Edits to a helical minibinder against a winged helix-turn-helix transcriptional regulator

A tryptophan projecting from a helix is the most distinctive residue of this site on a winged helix-turn-helix transcriptional regulator from Bacteroidota. Much of the surrounding surface is aliphatic. All structures, and every gain, loss or lack of change described here, were estimated by computation, not measured.

Target sequence, possibly a single domain: MAMIMEIIGGKWKPCLIHNIWHGHRRPSELQRLNPKASRRVLYQQLQELEEHGIIERVVYPVLPPKVEYFLTELGNSLLPVISVMDEWGAQYLSNPSKQPLLSKEV

Starting 87-residue binder: SPDYSPKAVELILSILFALVDFINEARSFLRNARRSGSASEEEIEDARSFLRVARKMARALLKIMAKTKSPRLRYEKRKYADVVIKQ

Predicted starting complex, target first:
């Protein structure tokens, strides 16, 4: 489970993927939607998602330059997996005392 | 039908292997709990919930793998399908 959390689970990666899927693709908008994340951490996680091929970064030839992130084919394909993990986290982690399998990891 | 890059194939497989490991761990826990009676009802229900979620994630991933012509993904899908489907 630690590897899944590292790849798609990080503190902000599921949120970023869902934001992009809903059409929030600009870096400033992604930061606004995730105000508790430091700028450095958020951009690091965007870079990791790009490196894993989950999102792609597009730079438009306009002035000033416009940058948007899009889900790749892989990113769209992984949405069902990410959604199941998010549903479970919302239901299960709301009561930390009822999570012995996860507590062994931490 | 997507033609995933080598990096994407490795990511899919890394996720699959982690899910299979969690499924096997949860099944082992439940078998030992039934045999020994040493686990609380809460611990047993938590393990069942975890197993259900991990299997649901793995089934979604196997669907992704079924749509590709990658020989590596087809081989691993076939190898692990029984683990995911088995009760």
């Amino acid at each position: 489970m630690a590897m899944i959390m590292e790849i798609i689970g990080g503190k902000w990666k599921p949120c970023l993927i869902h934001n992009i899927w809903h059409g929030h693709r600009r870096p400033s908008e992604l930061q606004r939607l995730n105000p508790k994340a430091s700028r450095r951490v958020l951009y690091q996680q965007l870079q990791e998602l790009e490196e894993h091929g989950i999102i792609e970064r597009v730079v438009y030839p306009v002035l000033p330059p416009k940058v948007e992130y899009f889900l790749t084919e892989l990113g769209n394909s992984l949405l069902p997996v990410i959604s199941v993990m998010d549903e479970w986290g919302a239901q299960y982690l709301s009561n930390p005392s009822k999570q012995p399998l996860l507590s062994k990891e931490v | 039908s997507p033609d995933y890059s080598p990096k994407a194939v490795e990511l899919i497989l890394s996720i699959l292997f982690a899910l299979v490991d969690f499924i096997n761990e949860a099944r082992s826990f439940l078998r030992n709990a039934r045999r020994s009676g040493s686990a609380s009802e809460e611990e047993i229900e938590d393990a069942r919930s975890f197993l259900r979620v991990a299997r649901k994630m793995a089934r979604a991933l196997l669907k992704i793998m079924a749509k590709t012509k990658s020989p590596r993904l087809r081989y691993e899908k076939r190898k692990y399908a029984d683990v995911v489907i088995k009760q």

Initially, binder helix 1 lay against the target's N-terminal residues and Leu74, while helix 2 ran along the target from Ser77 to that tryptophan, Trp88. Each design was made from, and compared with, the best so far, termed the reference. All edits were to the binder.

Design 1, Pro2→Ile/Phe50→Met, left predicted binding about unchanged. Ile2 touched target Glu73 as the proline had. Met50, in helix 2, preserved the contact with target Trp88 and, along with binder Phe22, reached target Leu101. A flexible hydrophobic chain could apparently stand in for the ring, but the starting binder remained the reference.

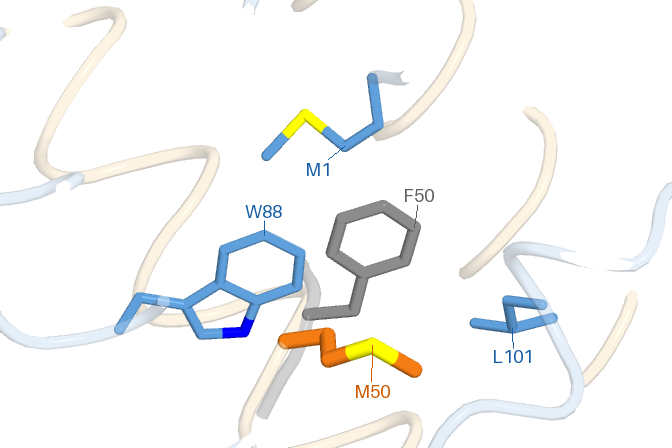
Phe50→Met near target Met1, Trp88 and Leu101, with the old side chain gray, the new one orange and target residues blue. Here and below, any dashes link polar atoms that lie close in one sampled model; a bond that most other predictions lack is treated as absent in the text.

Design 2, Ser14→Val/Ala18→Val/Phe50→Val/Leu61→Asp, ranked far worse and gave no reliable binding model. The original residues had touched target Met3, Ile4, Trp88 and Val81, respectively. A carboxylate facing Val81 would be costly to bury, and valine offers Trp88 less surface than phenylalanine, although no single edit could be blamed.

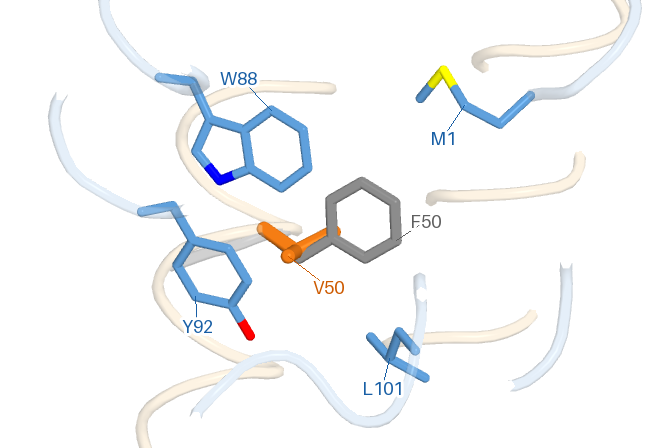
Phe50→Val, laid onto the earlier design's pose, with target Met1, Trp88, Tyr92 and Leu101.

Design 3, Pro2→Lys/Phe22→Met/Val53→Ala/Leu61→Phe, was predicted to weaken binding greatly, and the binder could not be placed with confidence. In the reference, Phe22 met target Met1, Val53 met Trp88 and Leu61 met Val81. A rigid ring at 61 may have fitted poorly, but any of the accompanying edits could have contributed.

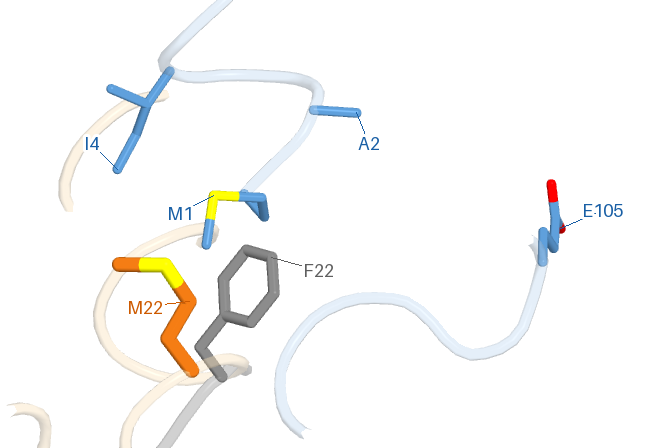
Phe22→Met with target Met1, Ala2, Ile4 and Glu105.

Design 4, Lys7→Ala/Ile12→Val/Ala18→Val/Ala47→Gly, ranked worse, with its placement uncertain. Lys7 and Ala47 had only grazed the target, whereas Ile12 rested on target Leu74 and Ala18 on Ile4. Shortening Ile12 may have loosened the packing, and both valine and glycine favor helices less than alanine does.

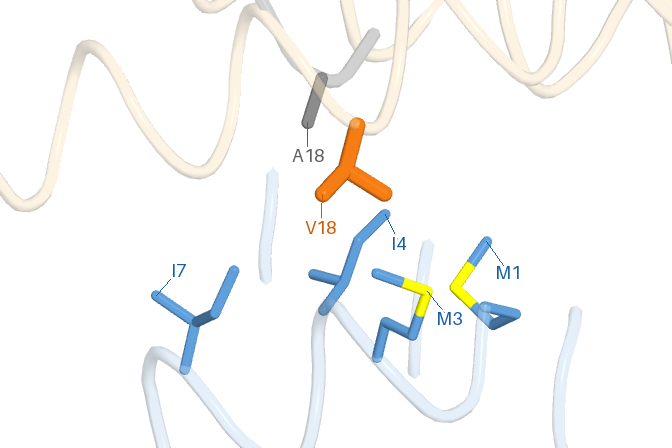
Ala18→Val with target Met1, Met3, Ile4 and Ile7.

Design 5, Ala18→Ser/Glu25→Trp, improved predicted binding. Ser18 exchanged alanine's contact with target Ile4 for a hydrogen bond to the backbone of Met1. Farther along helix 1, Glu25 had lacked a steady partner, while the large indole reached target Lys104 and Val106. Either addition could have accounted for the gain, and both were carried into the new reference.

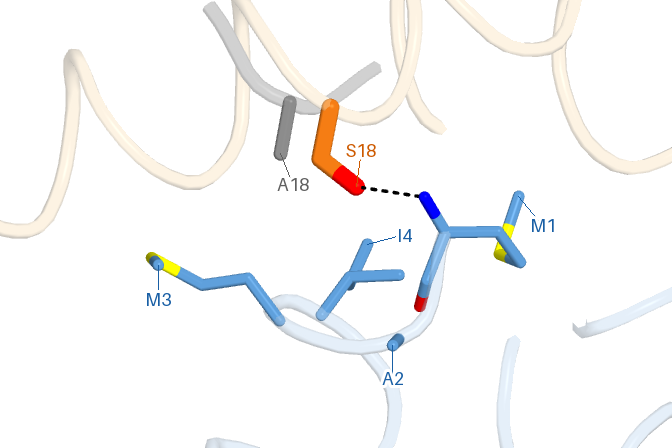
Ala18→Ser with target Met1, Ala2, Met3 and Ile4.

Design 6, Glu42→Ala/Asp46→Tyr, was predicted to be harmless but no improvement. Both helix 2 acids had formed salt bridges with target Lys98. Ala42 made no lasting contact, while Tyr46 lay against target Trp88, Lys98 and Gln99, and binder Ser49 gained hydrogen bonds to Trp88 and Tyr92. These gains may have been offset by the loss of the salt bridges, the Ser18 hydrogen bond and some Phe50 packing. Design 5 remained the reference.

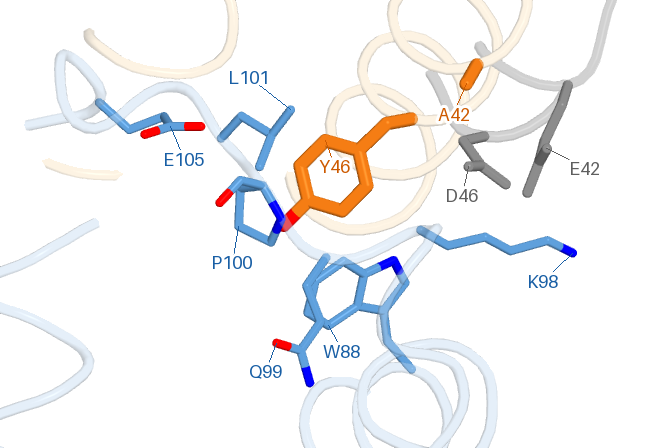
Asp46→Tyr/Glu42→Ala with target Trp88, Lys98, Gln99, Pro100, Leu101 and Glu105.

With design 7, Pro2→Ala/Ala8→Leu/Phe50→Leu, predicted binding was sharply reduced, and no dependable complex emerged. Ala8 had sat against target Leu74, where leucine may have been too bulky. Phe50 had spanned target Trp88, Tyr92 and Leu101, a surface that branched leucine might cover less well than a ring or a flexible methionine.

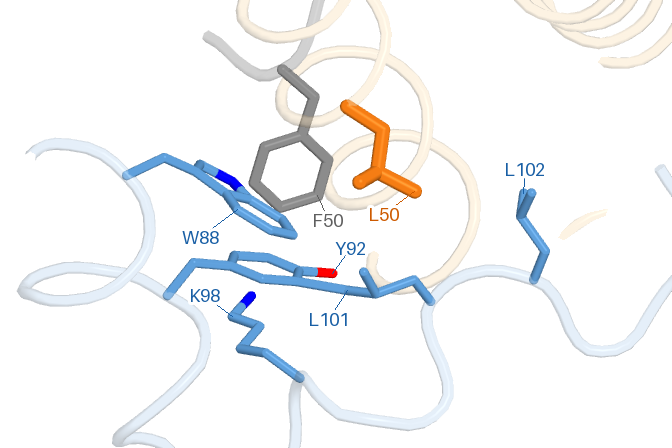
Phe50→Leu with target Trp88, Tyr92, Lys98, Leu101 and Leu102.

Design 8, Trp25→Phe/Phe50→Tyr/Leu61→Ile/Ile64→Thr, ranked far worse and had no trustworthy orientation on the target. Leu61 had touched target Val81, and Ile64 had covered Ser77 and Leu78. The edits at 50 and 64 brought hydroxyl groups into largely nonpolar contacts, a possible cost that could not be separated from the other changes.

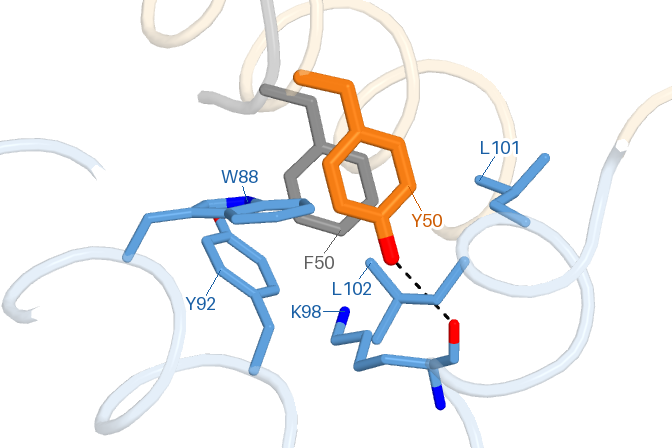
Phe50→Tyr with target Trp88, Tyr92, Lys98, Leu101 and Leu102.

Design 9, Lys7→Arg/Leu11→Lys/Asp21→Pro/Phe22→Trp, was predicted to be very harmful, leaving the binding arrangement unresolved. Leu11 had nestled among target Ile7, His52, Ile54 and Leu74, an unfavorable setting for lysine's charge. Asp21 had scarcely met the target, but proline there could have disrupted helix 1 itself.

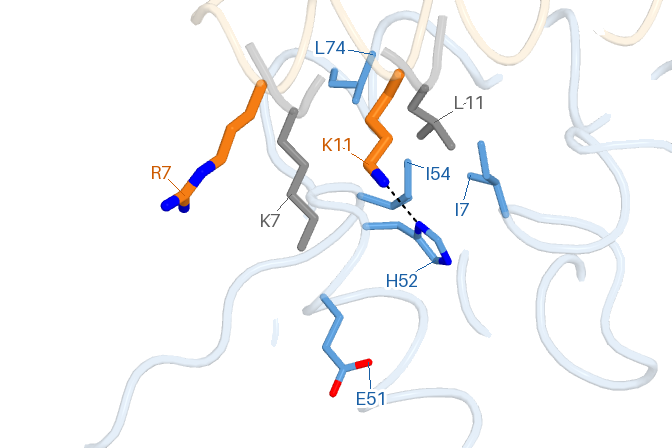
Leu11→Lys/Lys7→Arg with target Ile7, Glu51, His52, Ile54 and Leu74.

Design 10, Ala8→Ser/Leu11→Phe/Asp46→Tyr/Val53→Ala, was predicted to strengthen binding greatly. The binder shifted on the target. Ser8 traded contact with target Leu74 for a hydrogen bond to the His52 backbone, and Phe11 kept His52 and Ile54 while exchanging Ile7 and Leu74 for Ile8. Tyr46 gave up the salt bridge but spread across target Trp88, Tyr92, Lys98, Leu101 and Leu102, and the smaller Ala53 still touched Trp88. Binder Ser18 and Leu19 now met target Ile7, while Tyr4 lost its hydrogen bond to Ser77.

Tyr46 had also appeared in the neutral design 6, and Ala53 in the much poorer design 3, so the benefit may have depended on the combination. All four edits entered the reference.

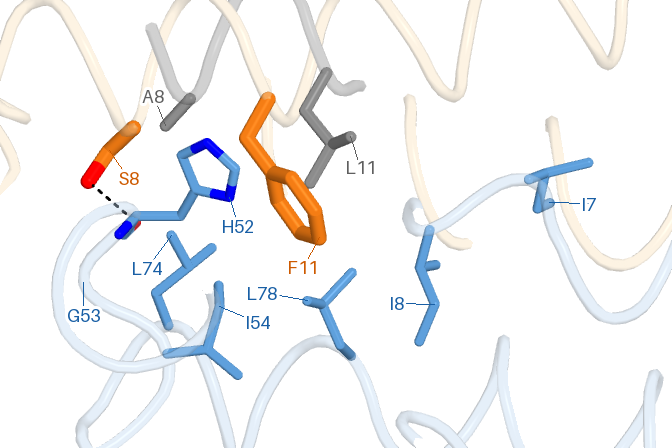
Leu11→Phe/Ala8→Ser with target Ile7, Ile8, His52, Gly53, Ile54, Leu74 and Leu78.

Design 11, Glu45→Phe/Ala47→Val/Ala60→Gly, ranked far worse. These helix 2 positions had only brushed the target. Phe45 and Val47 found no steady partner, and Gly60 stayed marginally near target Val81. The binder moved, losing the contacts of Ile15 with target Ile8 and Phe22 with Ile7, and the Ser49 hydrogen bond to Trp88. The edited residues' own contacts did not explain the drop; a less stable helix was one possibility.

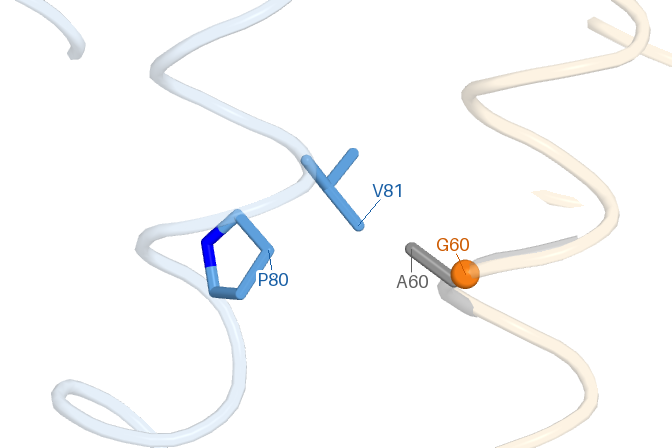
Ala60→Gly with target Pro80 and Val81.

Design 12, Phe11→Leu/Ser14→Thr/Trp25→Phe/Tyr46→Phe, strongly reduced predicted binding. Leu11 no longer reached target Ile8, Phe25 lost the tryptophan's contact with Glu105, and Phe46 kept Trp88, Tyr92 and Leu101 but lost Lys98 and Leu102. Position 14 stayed disengaged. The Ser8 hydrogen bond also disappeared, and new ones from binder Tyr4 and Lys7 evidently did not compensate. The result suggested that the reach of Phe11, Tyr46 or both mattered, although neither was changed alone.

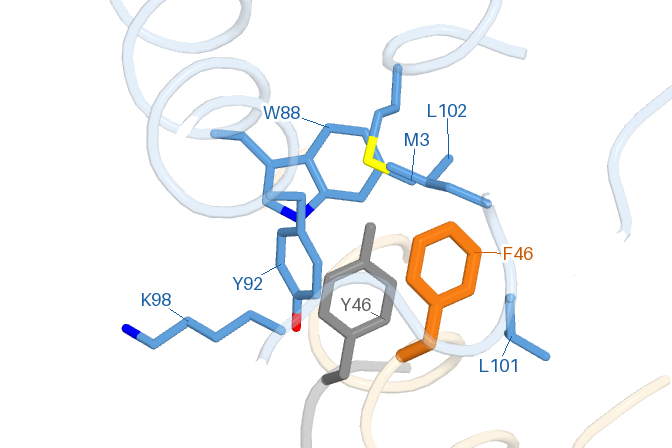
Tyr46→Phe with target Met3, Trp88, Tyr92, Lys98, Leu101 and Leu102.

Design 13, Ser18→Gln/Ala54→Thr/Leu61→Ile, ranked better. The longer Gln18 retained contact with target Ile7 and added a hydrogen bond to its backbone. Thr54 reached target Ile4, where alanine had no stable contact, and Ile61 settled against Val81, which leucine had only skimmed in the reference. Binder Phe11 also gained target Leu78, Glu43 gained Leu102 and Tyr46 gained Pro100. Ile61 was thus acceptable here despite its presence in design 8. All three edits were carried forward, with their separate contributions unknown.

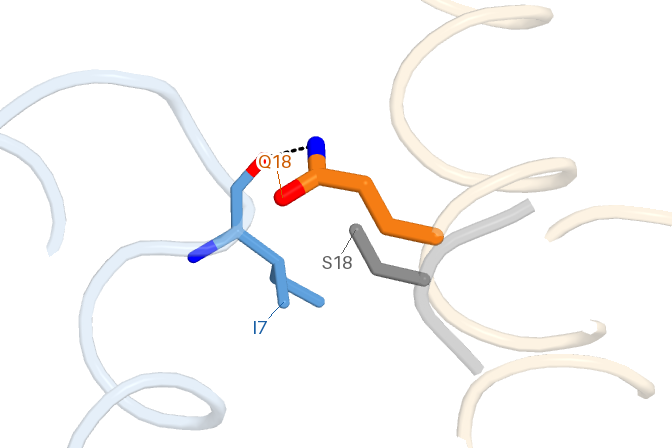
Ser18→Gln with target Ile7.

For design 14, Trp25→Glu/Ile44→Val, predicted binding was essentially unchanged. Glu25 lost the indole's contacts with target Met1 and Leu102, and binder Glu43 also left Leu102. Neither residue at 44 engaged the target steadily. Trp25 therefore appeared dispensable by this stage, consistent with a peripheral residue whose partners kept changing. Design 13 stayed the reference.

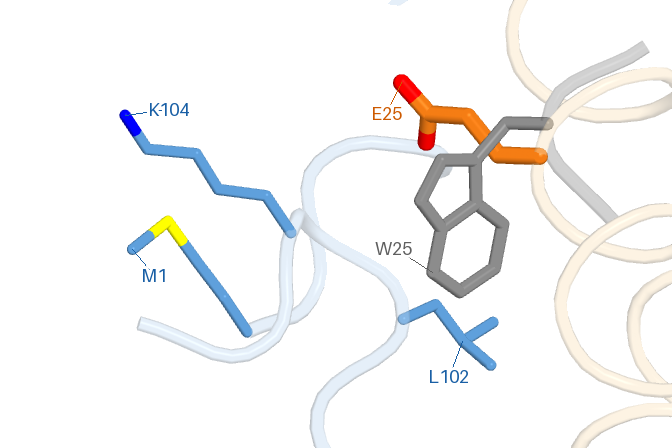
Trp25→Glu with target Met1, Leu102 and Lys104.

Design 15, Met57→Trp/Ile64→Tyr, was predicted to weaken binding severely and yielded no credible docked structure. Met57 had fitted among target Ile4, Val81, Val84 and Met85, and Ile64 against Leu74, Ser77 and Leu78. Large, rigid rings probably crowded one or both of these already occupied spaces.

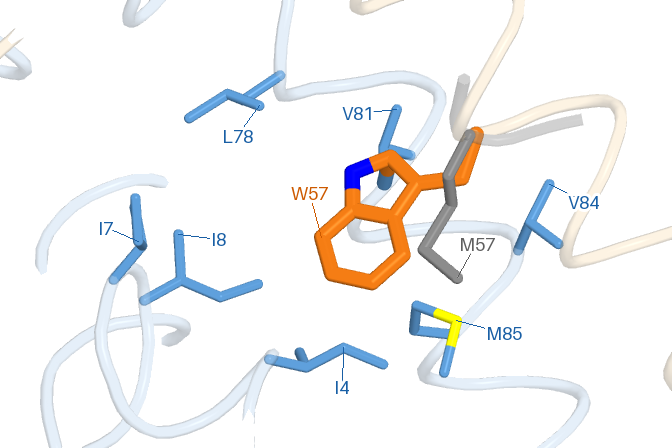
Met57→Trp with target Ile4, Ile7, Ile8, Leu78, Val81, Val84 and Met85.

Design 16, Phe11→Val/Ile64→Ser, ranked far worse. Val11 touched target Ile7 and Leu74 instead of Ile8, His52, Ile54 and Leu78, while Ser64 retained only Ser77. The binder shifted and lost the hydrogen bonds from Ser8 and Gln18 to the target backbone, although Tyr4 and Lys7 formed others. Shrinking both side chains probably left the hydrophobic surface around target Leu78 underfilled.

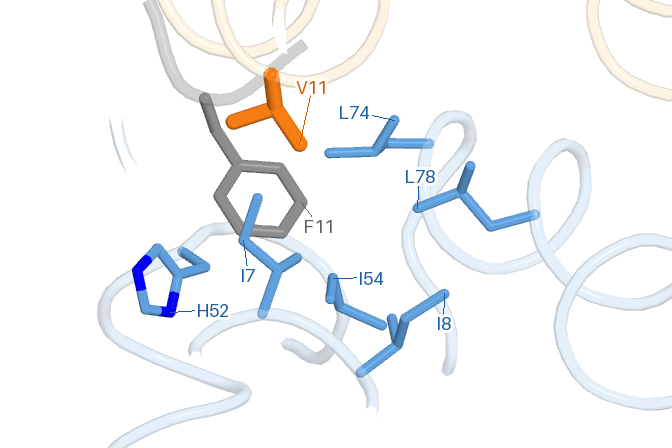
Phe11→Val with target Ile7, Ile8, His52, Ile54, Leu74 and Leu78.

Design 13 was the best overall, ranking far better than the start with a confidently predicted interface. It carried Ala8→Ser/Leu11→Phe/Ala18→Gln/Glu25→Trp/Asp46→Tyr/Val53→Ala/Ala54→Thr/Leu61→Ile.

Final sequence: SPDYSPKSVEFILSILFQLVDFINWARSFLRNARRSGSASEEEIEYARSFLRATRKMARAILKIMAKTKSPRLRYEKRKYADVVIKQ

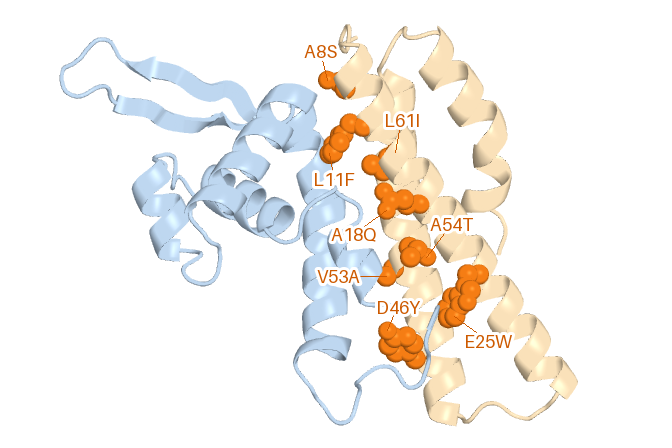
The whole final complex, with the target pale blue, the binder pale orange and side chains that differ from the start shown as orange spheres.

For this target, the predictions favored a hydrophobic face with polar side chains placed to reach the target backbone. On helix 1, that meant Phe11 among target Ile8, His52, Ile54 and Leu78, with Ile15, Leu19 and Phe22 covering Ile7, and Ser8 and Gln18 hydrogen bonding to the backbones of His52 and Ile7. On helix 2, binder Tyr46, Phe50 and the small Ala53 surrounded target Trp88, with methionine tolerated at 50 in the starting binder. Thr54 met target Ile4, and the medium-sized hydrophobic Met57, Ile61 and Ile64 covered the strip from Leu74 to Met85.

The predictions disfavored designs with charge at binder positions 11 or 61, smaller residues replacing Phe11, bulky rings at 57, 61 or 64, small polar residues at 64, or proline or glycine within the helices. Extra contacts at the rim, and hydrogen bonds gained while central packing was lost, did not reliably help. Because edits always came in groups, these preferences remained inferences about individual positions.